Mutating a minibinder against a flavin reductase family protein

The target is a flavin reductase family protein from Fuchsiella alkaliacetigena. All structures and effects on binding described here are computed estimates, and none has been measured.

Target sequence: MEIELNEFQRLLPLPMALITTTNADGVANAAPYSCIMPVLRPLKVVALASALPRHTLANIRETEEFIINVMGEAEFRKSMGCAKDYPEGVNELEEVDLETVPAKKVKPPRIKEAIGWIEAKLRREVVAGEDEDEEYVIVLGEVLSVEVNDKYIKDGQPTAHPIAISFLEFKSLGESI

Starting binder: SMREAMIEFYKSTIAEQQPMLKAFQKKLAEEEDEEVSLLLQGMIQVVQRSIEVNQQWLAEAQQ

Backbone model:
Amino acid sequence: MEIELNEFQRLLPLPMALITTTNADGVANAAPYSCIMPVLRPLKVVALASALPRHTLANIRETEEFIINVMGEAEFRKSMGCAKDYPEGVNELEEVDLETVPAKKVKPPRIKEAIGWIEAKLRREVVAGEDEDEEYVIVLGEVLSVEVNDKYIKDGQPTAHPIAISFLEFKSLGESI
Amino acid sequence: SMREAMIEFYKSTIAEQQPMLKAFQKKLAEEEDEEVSLLLQGMIQVVQRSIEVNQQWLAEAQQ
Repeated sequence: MEIELNEFQRLLPLPMALITTTNADGVANAAPYSCIMPVLRPLKVVALASALPRHTLANIRETEEFIINVMGEAEFRKSMGCAKDYPEGVNELEEVDLETVPAKKVKPPRIKEAIGWIEAKLRREVVAGEDEDEEYVIVLGEVLSVEVNDKYIKDGQPTAHPIAISFLEFKSLGESI
Repeated sequence: SMREAMIEFYKSTIAEQQPMLKAFQKKLAEEEDEEVSLLLQGMIQVVQRSIEVNQQWLAEAQQ
């Protein structure tokens, strides 16, 4: 079946991850993001689209660090609970019962039950937008640590799969081929 | 309810990402740096996909 050319992106999966950050006072924040992409080449760089009303972008600008927590099916509903707007100073991770552990290279915490963690430092921002009240940004992060949670590895093979947006659905990525 | 929570998530995402898409497209049209232009083109496609997906899910959830 041919698909309209402007619909080609429907065949491309989008990730669904939780981004953890802290503010200057060390208060953790977590929010779901799907507009995440690798920046190719030998550079260990990831790109993330965000906007200024979000605490995530404000925290990244203030502390220059973040974690991409790759979430699996088991904790997916808790991940969606982090989508709520909480007042500043509220730790969304406690509100949705997501346990954290210290990161290796950055100050924001890891989500303990994530499948894996990408720890990153702010490398560059590409800023767009014309409104004083809204600012749209591509955040480029330099990857400092990449780790798969050993809880989800058996005999060198993954035992859990990331959630992604695929063909208009949230799906656990299936078995290996 | 989970349905109502998902509807609010879809609406919030669309409301944020539609003006984001327009801002990135405008910046691309003005951009002279080839590397920044390629980055913007890539992210524009990602944001377009996200908007379309959320619009379709919102329509289905409201039926």

The binder has 63 residues and meets the target with two helices. From the first, M20 and F24 lie on strands around target A49 and Y136, while M2, M6 and F9 reach the target helix bearing R77 and M80. From the second, L39 and M43 cover a hydrophobic patch around target M37 and I138, and W57 rests near target I165. Mutations always refer to the binder.

1. May I ask whether K27Y/M43T/Q56W is bad news for predicted binding? Prediction: Yes, very bad news. No reliable pose emerges. In the starting design, K27 hydrogen-bonds to the backbone of target V127, Q56 touches target L168, and M43 lies among target C35, M37, A47, L48, A49 and I138. A short, polar threonine probably fills that site poorly, though any of the mutations could contribute.

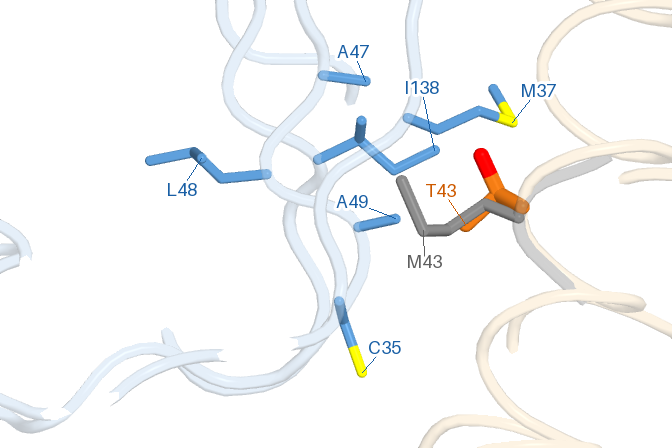
M43T beside target C35, M37, A49 and I138, with the old side chain gray, the new one orange and target residues blue. Throughout, dashed lines are the polar contacts of just the one model drawn; a bond that most other predictions lack is treated as absent in the text.

2. Is any binding benefit expected from M2E/T13Q/G42R? Prediction: Yes, a large one. E2 turns simple contact with target R77 into a salt bridge, and Q13 gains a hydrogen bond to target R54. Where glycine only grazed target M37, R42 lies against it and hydrogen-bonds to the backbone of target P38. Binder S50 also gains a hydrogen bond to target S34. The credit cannot be divided, and all three mutations carry forward.

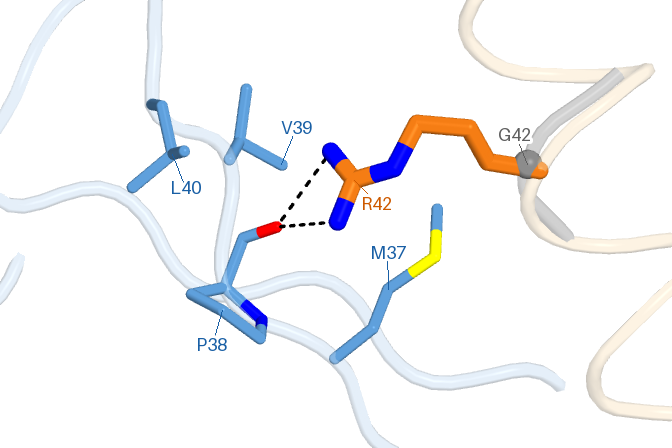
G42R with target M37, P38, V39 and L40.

3. Is Y10L/L38W/Q56E predicted to bind worse than the best design so far? Prediction: Yes, it is worse, and is set aside. Positions 10 and 38 have no lasting target contact before or after. E56 gives up the glutamine's contact with target F167, but that small change does little to explain the result.

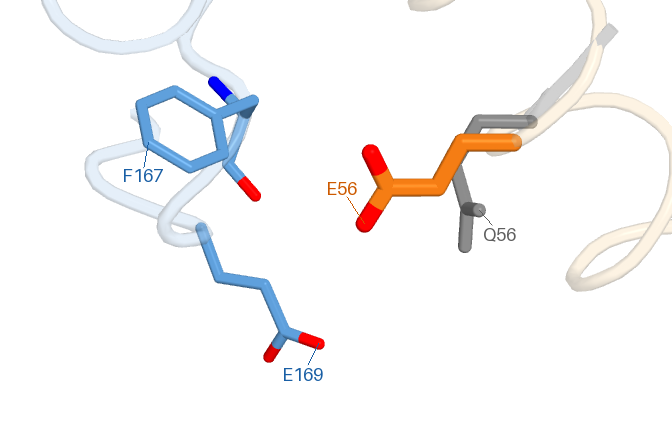
Q56E with target F167 and E169.

4. What does A23M/E52S do to predicted affinity? Prediction: It reduces it sharply, so neither mutation is kept. M23 adds target G129 to the alanine's contacts with target A128 and Y136, while S52 loses the glutamate's hydrogen bond to target Q9. Binder L39 also slips off target M37, so the bulkier methionine may be nudging the helices out of place.

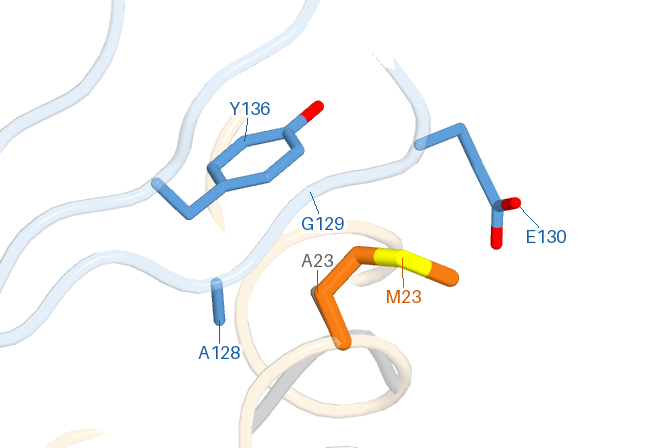
A23M with target A128, G129, E130 and Y136.

5. Would Q17H/V36I/S50V be bad news for modelled binding? Prediction: Yes, by a wide margin, and it is dropped. H17, like the glutamine, only brushes the target, and I36 adds target R124 to its contact with target V126. V50 lacks the hydroxyl that hydrogen-bonded to target S34, a plausible cost that this variant does not isolate.

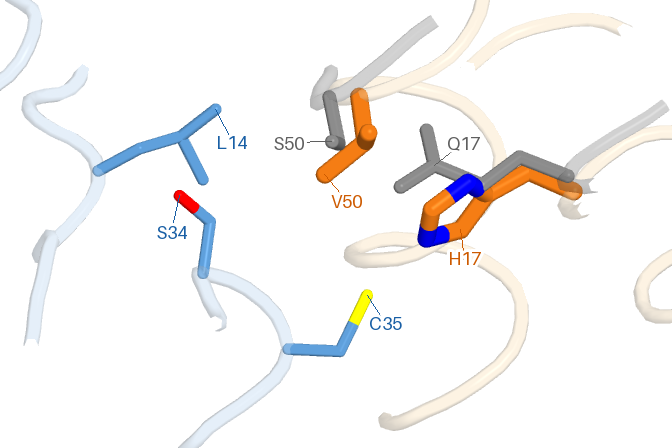
S50V and Q17H with target L14, S34 and C35.

6. Any predicted benefit from F9G/Q45G/W57K? Prediction: None. It is a serious liability and is discarded. G9 gives up the ring's contacts with target P32, M80 and A83, while position 45 stays marginal. K57 leaves target I165 for target E169 and F170, forming a salt bridge with the glutamate, and binder S50 loses its hydrogen bond. Losing both aromatic side chains while adding flexible glycines may be too much at once.

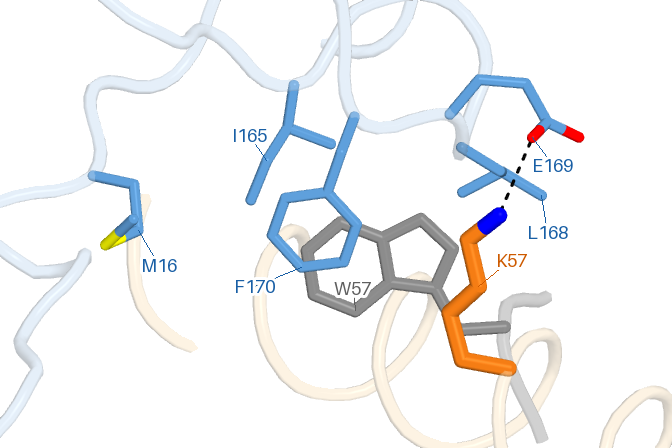
W57K with target I165, E169 and F170.

7. Is L39D/Q56M expected to bind worse than the best design so far? Prediction: Yes, far worse, with no dependable pose, so it is dropped. Q56 touched target F167, and L39 sat against target M37, I138 and L140. Burying a charged aspartate among those hydrophobic side chains is probably costly.

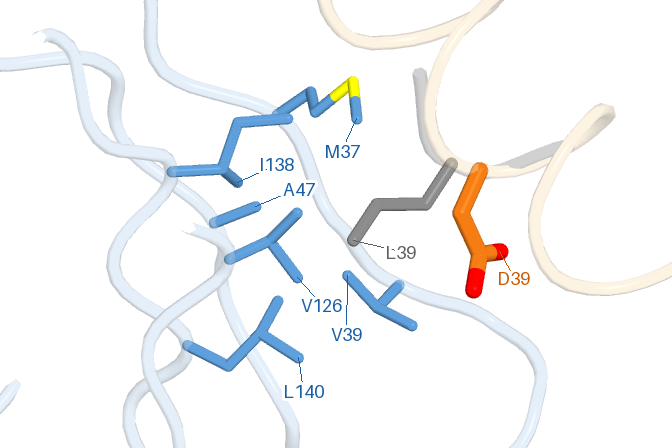
L39D, overlaid on the earlier design's pose, with target M37, I138 and L140.

8. Forgive the basic question, but what does L39A/L40I do to computed affinity? Prediction: It lowers it greatly. The binder's placement becomes uncertain, and neither mutation stays. Both leucines touched target I138. Alanine may leave a cavity there, and isoleucine, branching closer to the backbone, may fit differently despite equal size.

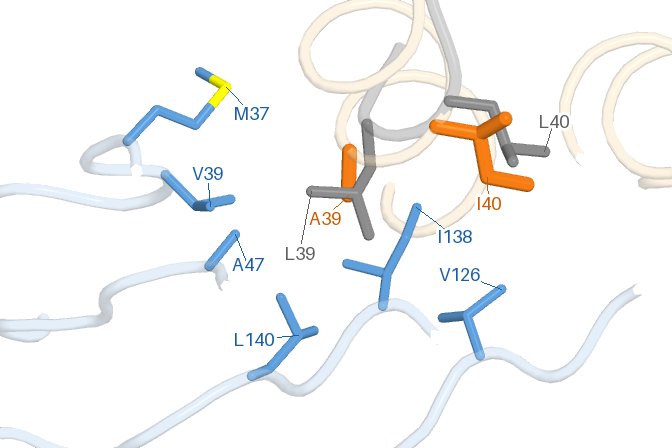
L39A and L40I with target M37, V126, I138 and L140.

9. Is M20I/L39F bad news for predicted binding? Prediction: Yes, very bad, and it is rejected with no trustworthy pose. M20 lay along target A49, S50 and Y136, where a branched replacement may sit awkwardly. F39 stays hydrophobic but is bulkier. Together with the aspartate and alanine variants, this suggests that leucine's shape matters, although each had a companion mutation.

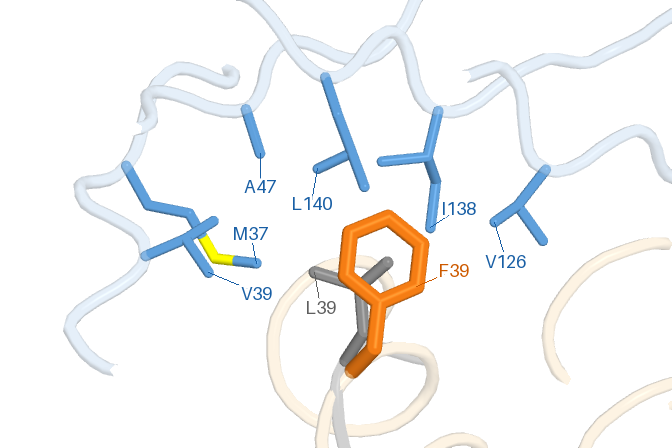
L39F, overlaid on the earlier design's pose, with target M37, I138 and L140.

10. Does K26N/R42Y offer any modelled binding benefit? Prediction: None. It is a major liability, yields no convincing pose and is discarded. Neutral asparagine cannot reproduce K26's salt bridge with target E130. Tyrosine probably cannot copy the way arginine lies along target M37 while reaching the backbone of target P38.

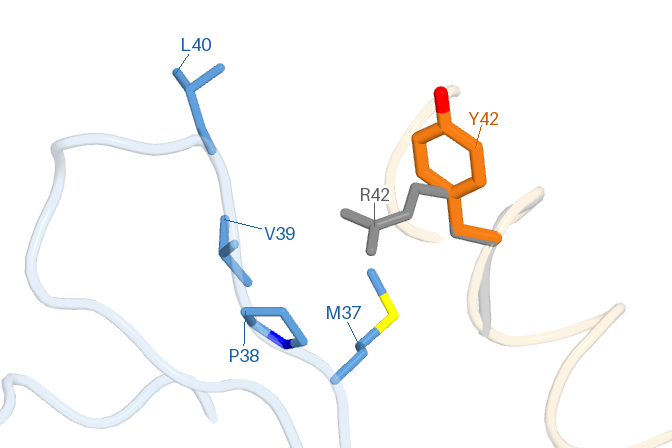
R42Y with target M37, P38, V39 and L40.

11. Is F9M/V36W a worse predicted binder than the best design so far? Prediction: Yes, much worse, and it is dropped without a settled pose. F9 touched target P32, M80 and A83, and V36 touched target V126. Tryptophan may crowd a spot that accommodates valine, but its effect cannot be separated from the methionine's.

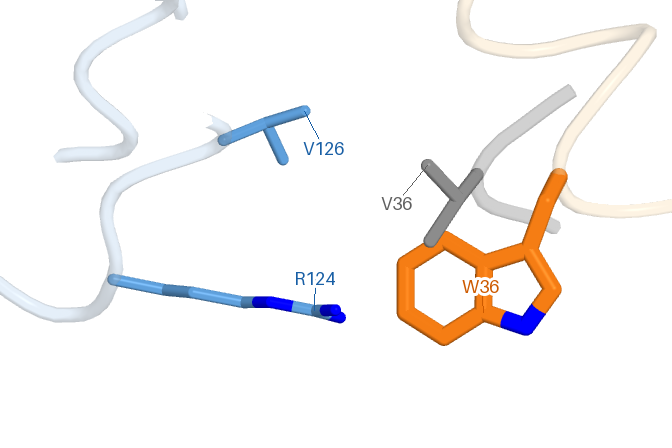
V36W, overlaid on the earlier design's pose, with target R124 and V126.

12. How does P19V/F24V change expected affinity? Prediction: It cuts it severely, leaving no reliable pose, and is not kept. P19 rested on target Y136, while F24 spread across target A49, A128, Y136, V137 and I138. Valine is probably too small to cover that surface.

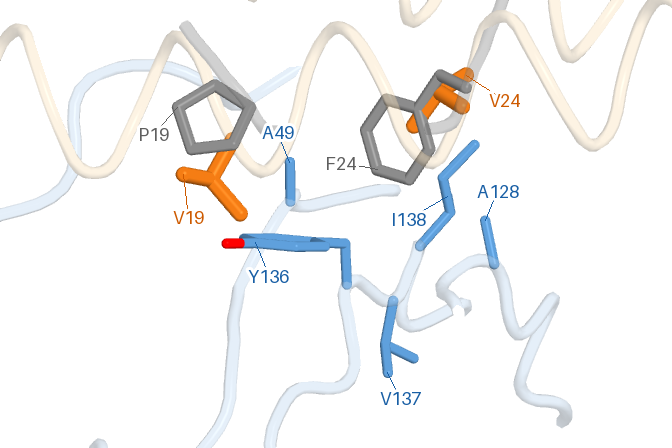
F24V and P19V, overlaid on the earlier design's pose, with target A49, A128, Y136 and I138.

13. May I ask whether M20T/V36W/W57M is bad news for computed binding? Prediction: Yes, very bad. The pose is unresolved and the variant is dropped. The original residues touched target Y136, V126 and I165, respectively. Threonine, like isoleucine, may lack methionine's flexible reach at position 20, but V36W has already appeared in a poor variant, so blame is uncertain.

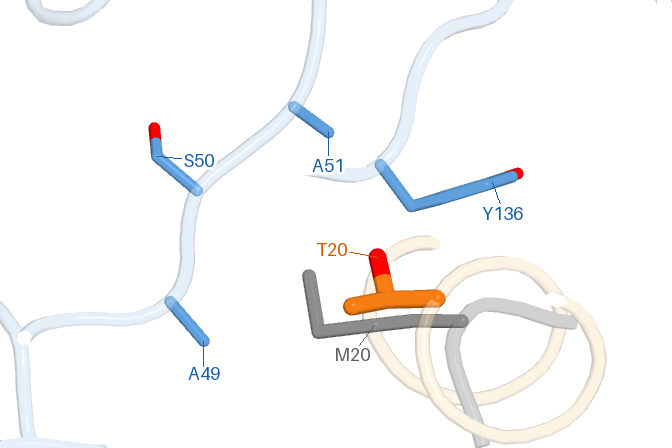
M20T, overlaid on the earlier design's pose, with target A49, S50, A51 and Y136.

14. Any predicted benefit from N54F/Q56E? Prediction: Yes, a clear benefit, and both carry forward. N54 had no stable contact, whereas F54 lies against target M16 and S34. E56 only skims target R10 and F167, and binder Q17 gains a hydrogen bond to target S34. The ring's added packing seems the likelier cause, though it is never tested alone.

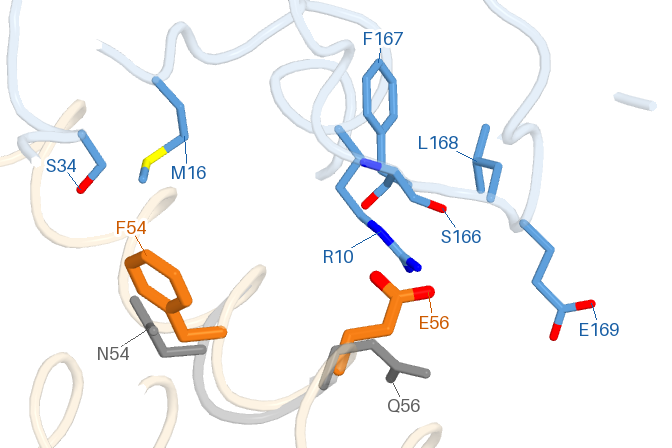
Q56E and N54F with target R10, M16, S34 and F167.

15. Is P19F/E56G predicted to bind worse than the best design so far? Prediction: Yes, far worse, with no credible pose, and it is set aside. A large ring may not fit where proline met target Y136. E56 had little contact to lose, but glycine there could loosen the second helix.

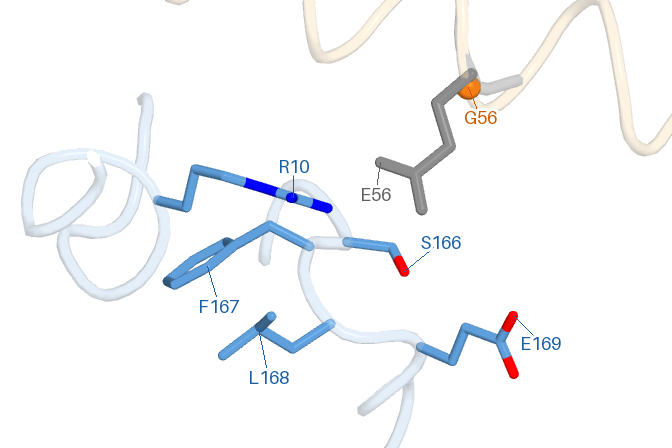
E56G, overlaid on the earlier design's pose, with target R10, F167 and E169.

16. What does E30Q/R42W do to modelled affinity? Prediction: It reduces it greatly, and neither mutation stays. Position 30 remains out of steady contact. W42 keeps target M37 and adds target F8, but loses the hydrogen bond to the backbone of target P38. As with tyrosine, an aromatic ring seems a poor substitute for arginine, even though binder E52 gains a salt bridge with target R10.

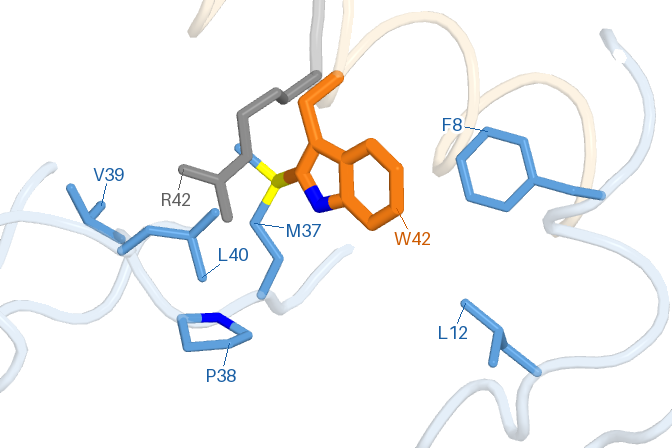
R42W with target F8, M37 and P38.

17. Is Q45A/V46A bad news for expected binding? Prediction: Yes, very much so, and it is discarded. Q45 had no lasting contact, and A45 just brushes target Q9. V46 nestled against target C35 and M37, whereas A46 only grazes target L14 and C35. Lost hydrophobic packing is a likely cause, and binder Q13 also loses its hydrogen bond to target R54.

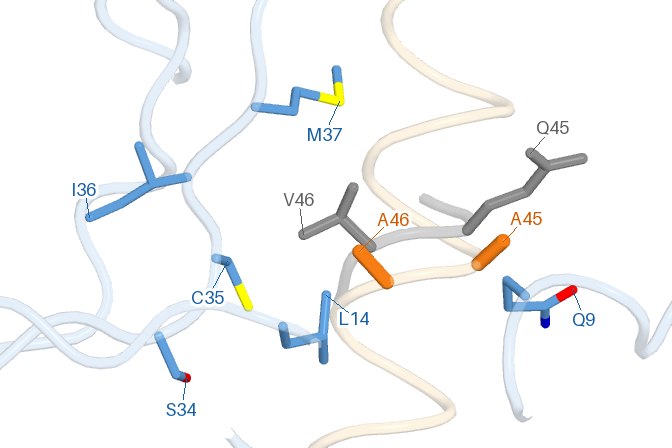
V46A and Q45A with target Q9, L14, C35 and M37.

18. Is any binding benefit predicted from M43I/R49Y? Prediction: None. It is a heavy liability, with no dependable pose, and is dropped. R49 touched target L12, and M43 reached in among target C35, M37, A49 and I138. Isoleucine, like threonine, branches near the backbone, so this site may need a long, unbranched side chain. Neither substitution is isolated.

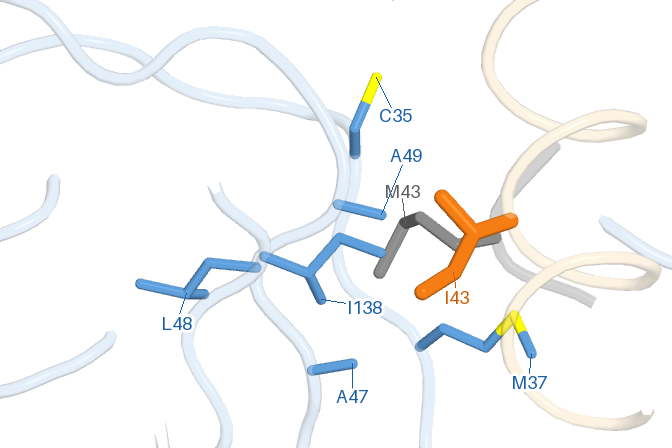
M43I with target C35, M37, A49 and I138.

19. Is F9G/P19G expected to bind worse than the best design so far? Prediction: No, it is better, and both mutations are kept. G9 gives up target M16, P32, M80 and A83, and G19 only brushes target Y136. The pose shifts, with binder E2, M6 and Q13 losing their contacts while W57 gains target M16 and K27 gains packing against target V126 and V127. Removing the ring and the rigid proline may let the helices settle differently. Unlike variant 6, which also carries F9G, this one retains W57 and has F54.

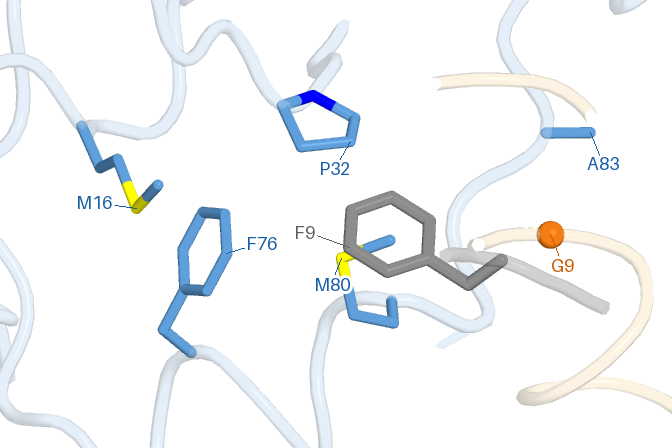
F9G with target M16, P32, M80 and A83.

The best design overall is M2E/F9G/T13Q/P19G/G42R/N54F/Q56E. It is predicted to bind far better than the starting design, and its interface is modelled with confidence.

Final binder: SEREAMIEGYKSQIAEQQGMLKAFQKKLAEEEDEEVSLLLQRMIQVVQRSIEVFQEWLAEAQQ

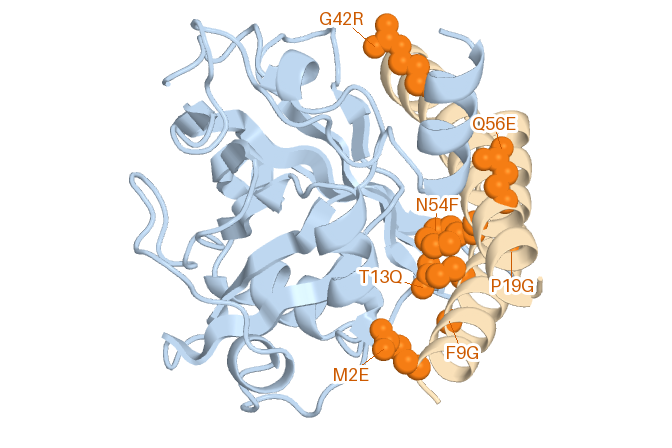
The whole final complex, with the target pale blue, the binder pale orange and side chains that differ from the start as orange spheres.

The predictions favor a closely fitted hydrophobic core, with flexible methionines at binder positions 20 and 43, phenylalanine at 24, leucine at 39 and valine at 46. Together these cover target C35, M37, A49, Y136, I138 and L140. They also favor aromatic residues further along the second helix, with F54 against target S34 and M80, and W57 against target M16, F76, R77 and I163.

Around this core, the final model places long, charged side chains, with R42 along target M37 and L40 and K27 hydrogen-bonded to the backbone of target V127. Binder E16 and E60 form salt bridges with target R54 and R77, respectively, and binder Q17 and S50 hydrogen-bond to target S34.

The predictions argue against charge or altered size at binder position 39, short or branched replacements at 20 and 43, smaller residues at 24 and 46, and aromatic rings at 42. Glycines at 9 and 19 are favored as a pair in the presence of F54 and W57. Since every variant combines mutations, each single-position preference remains an inference.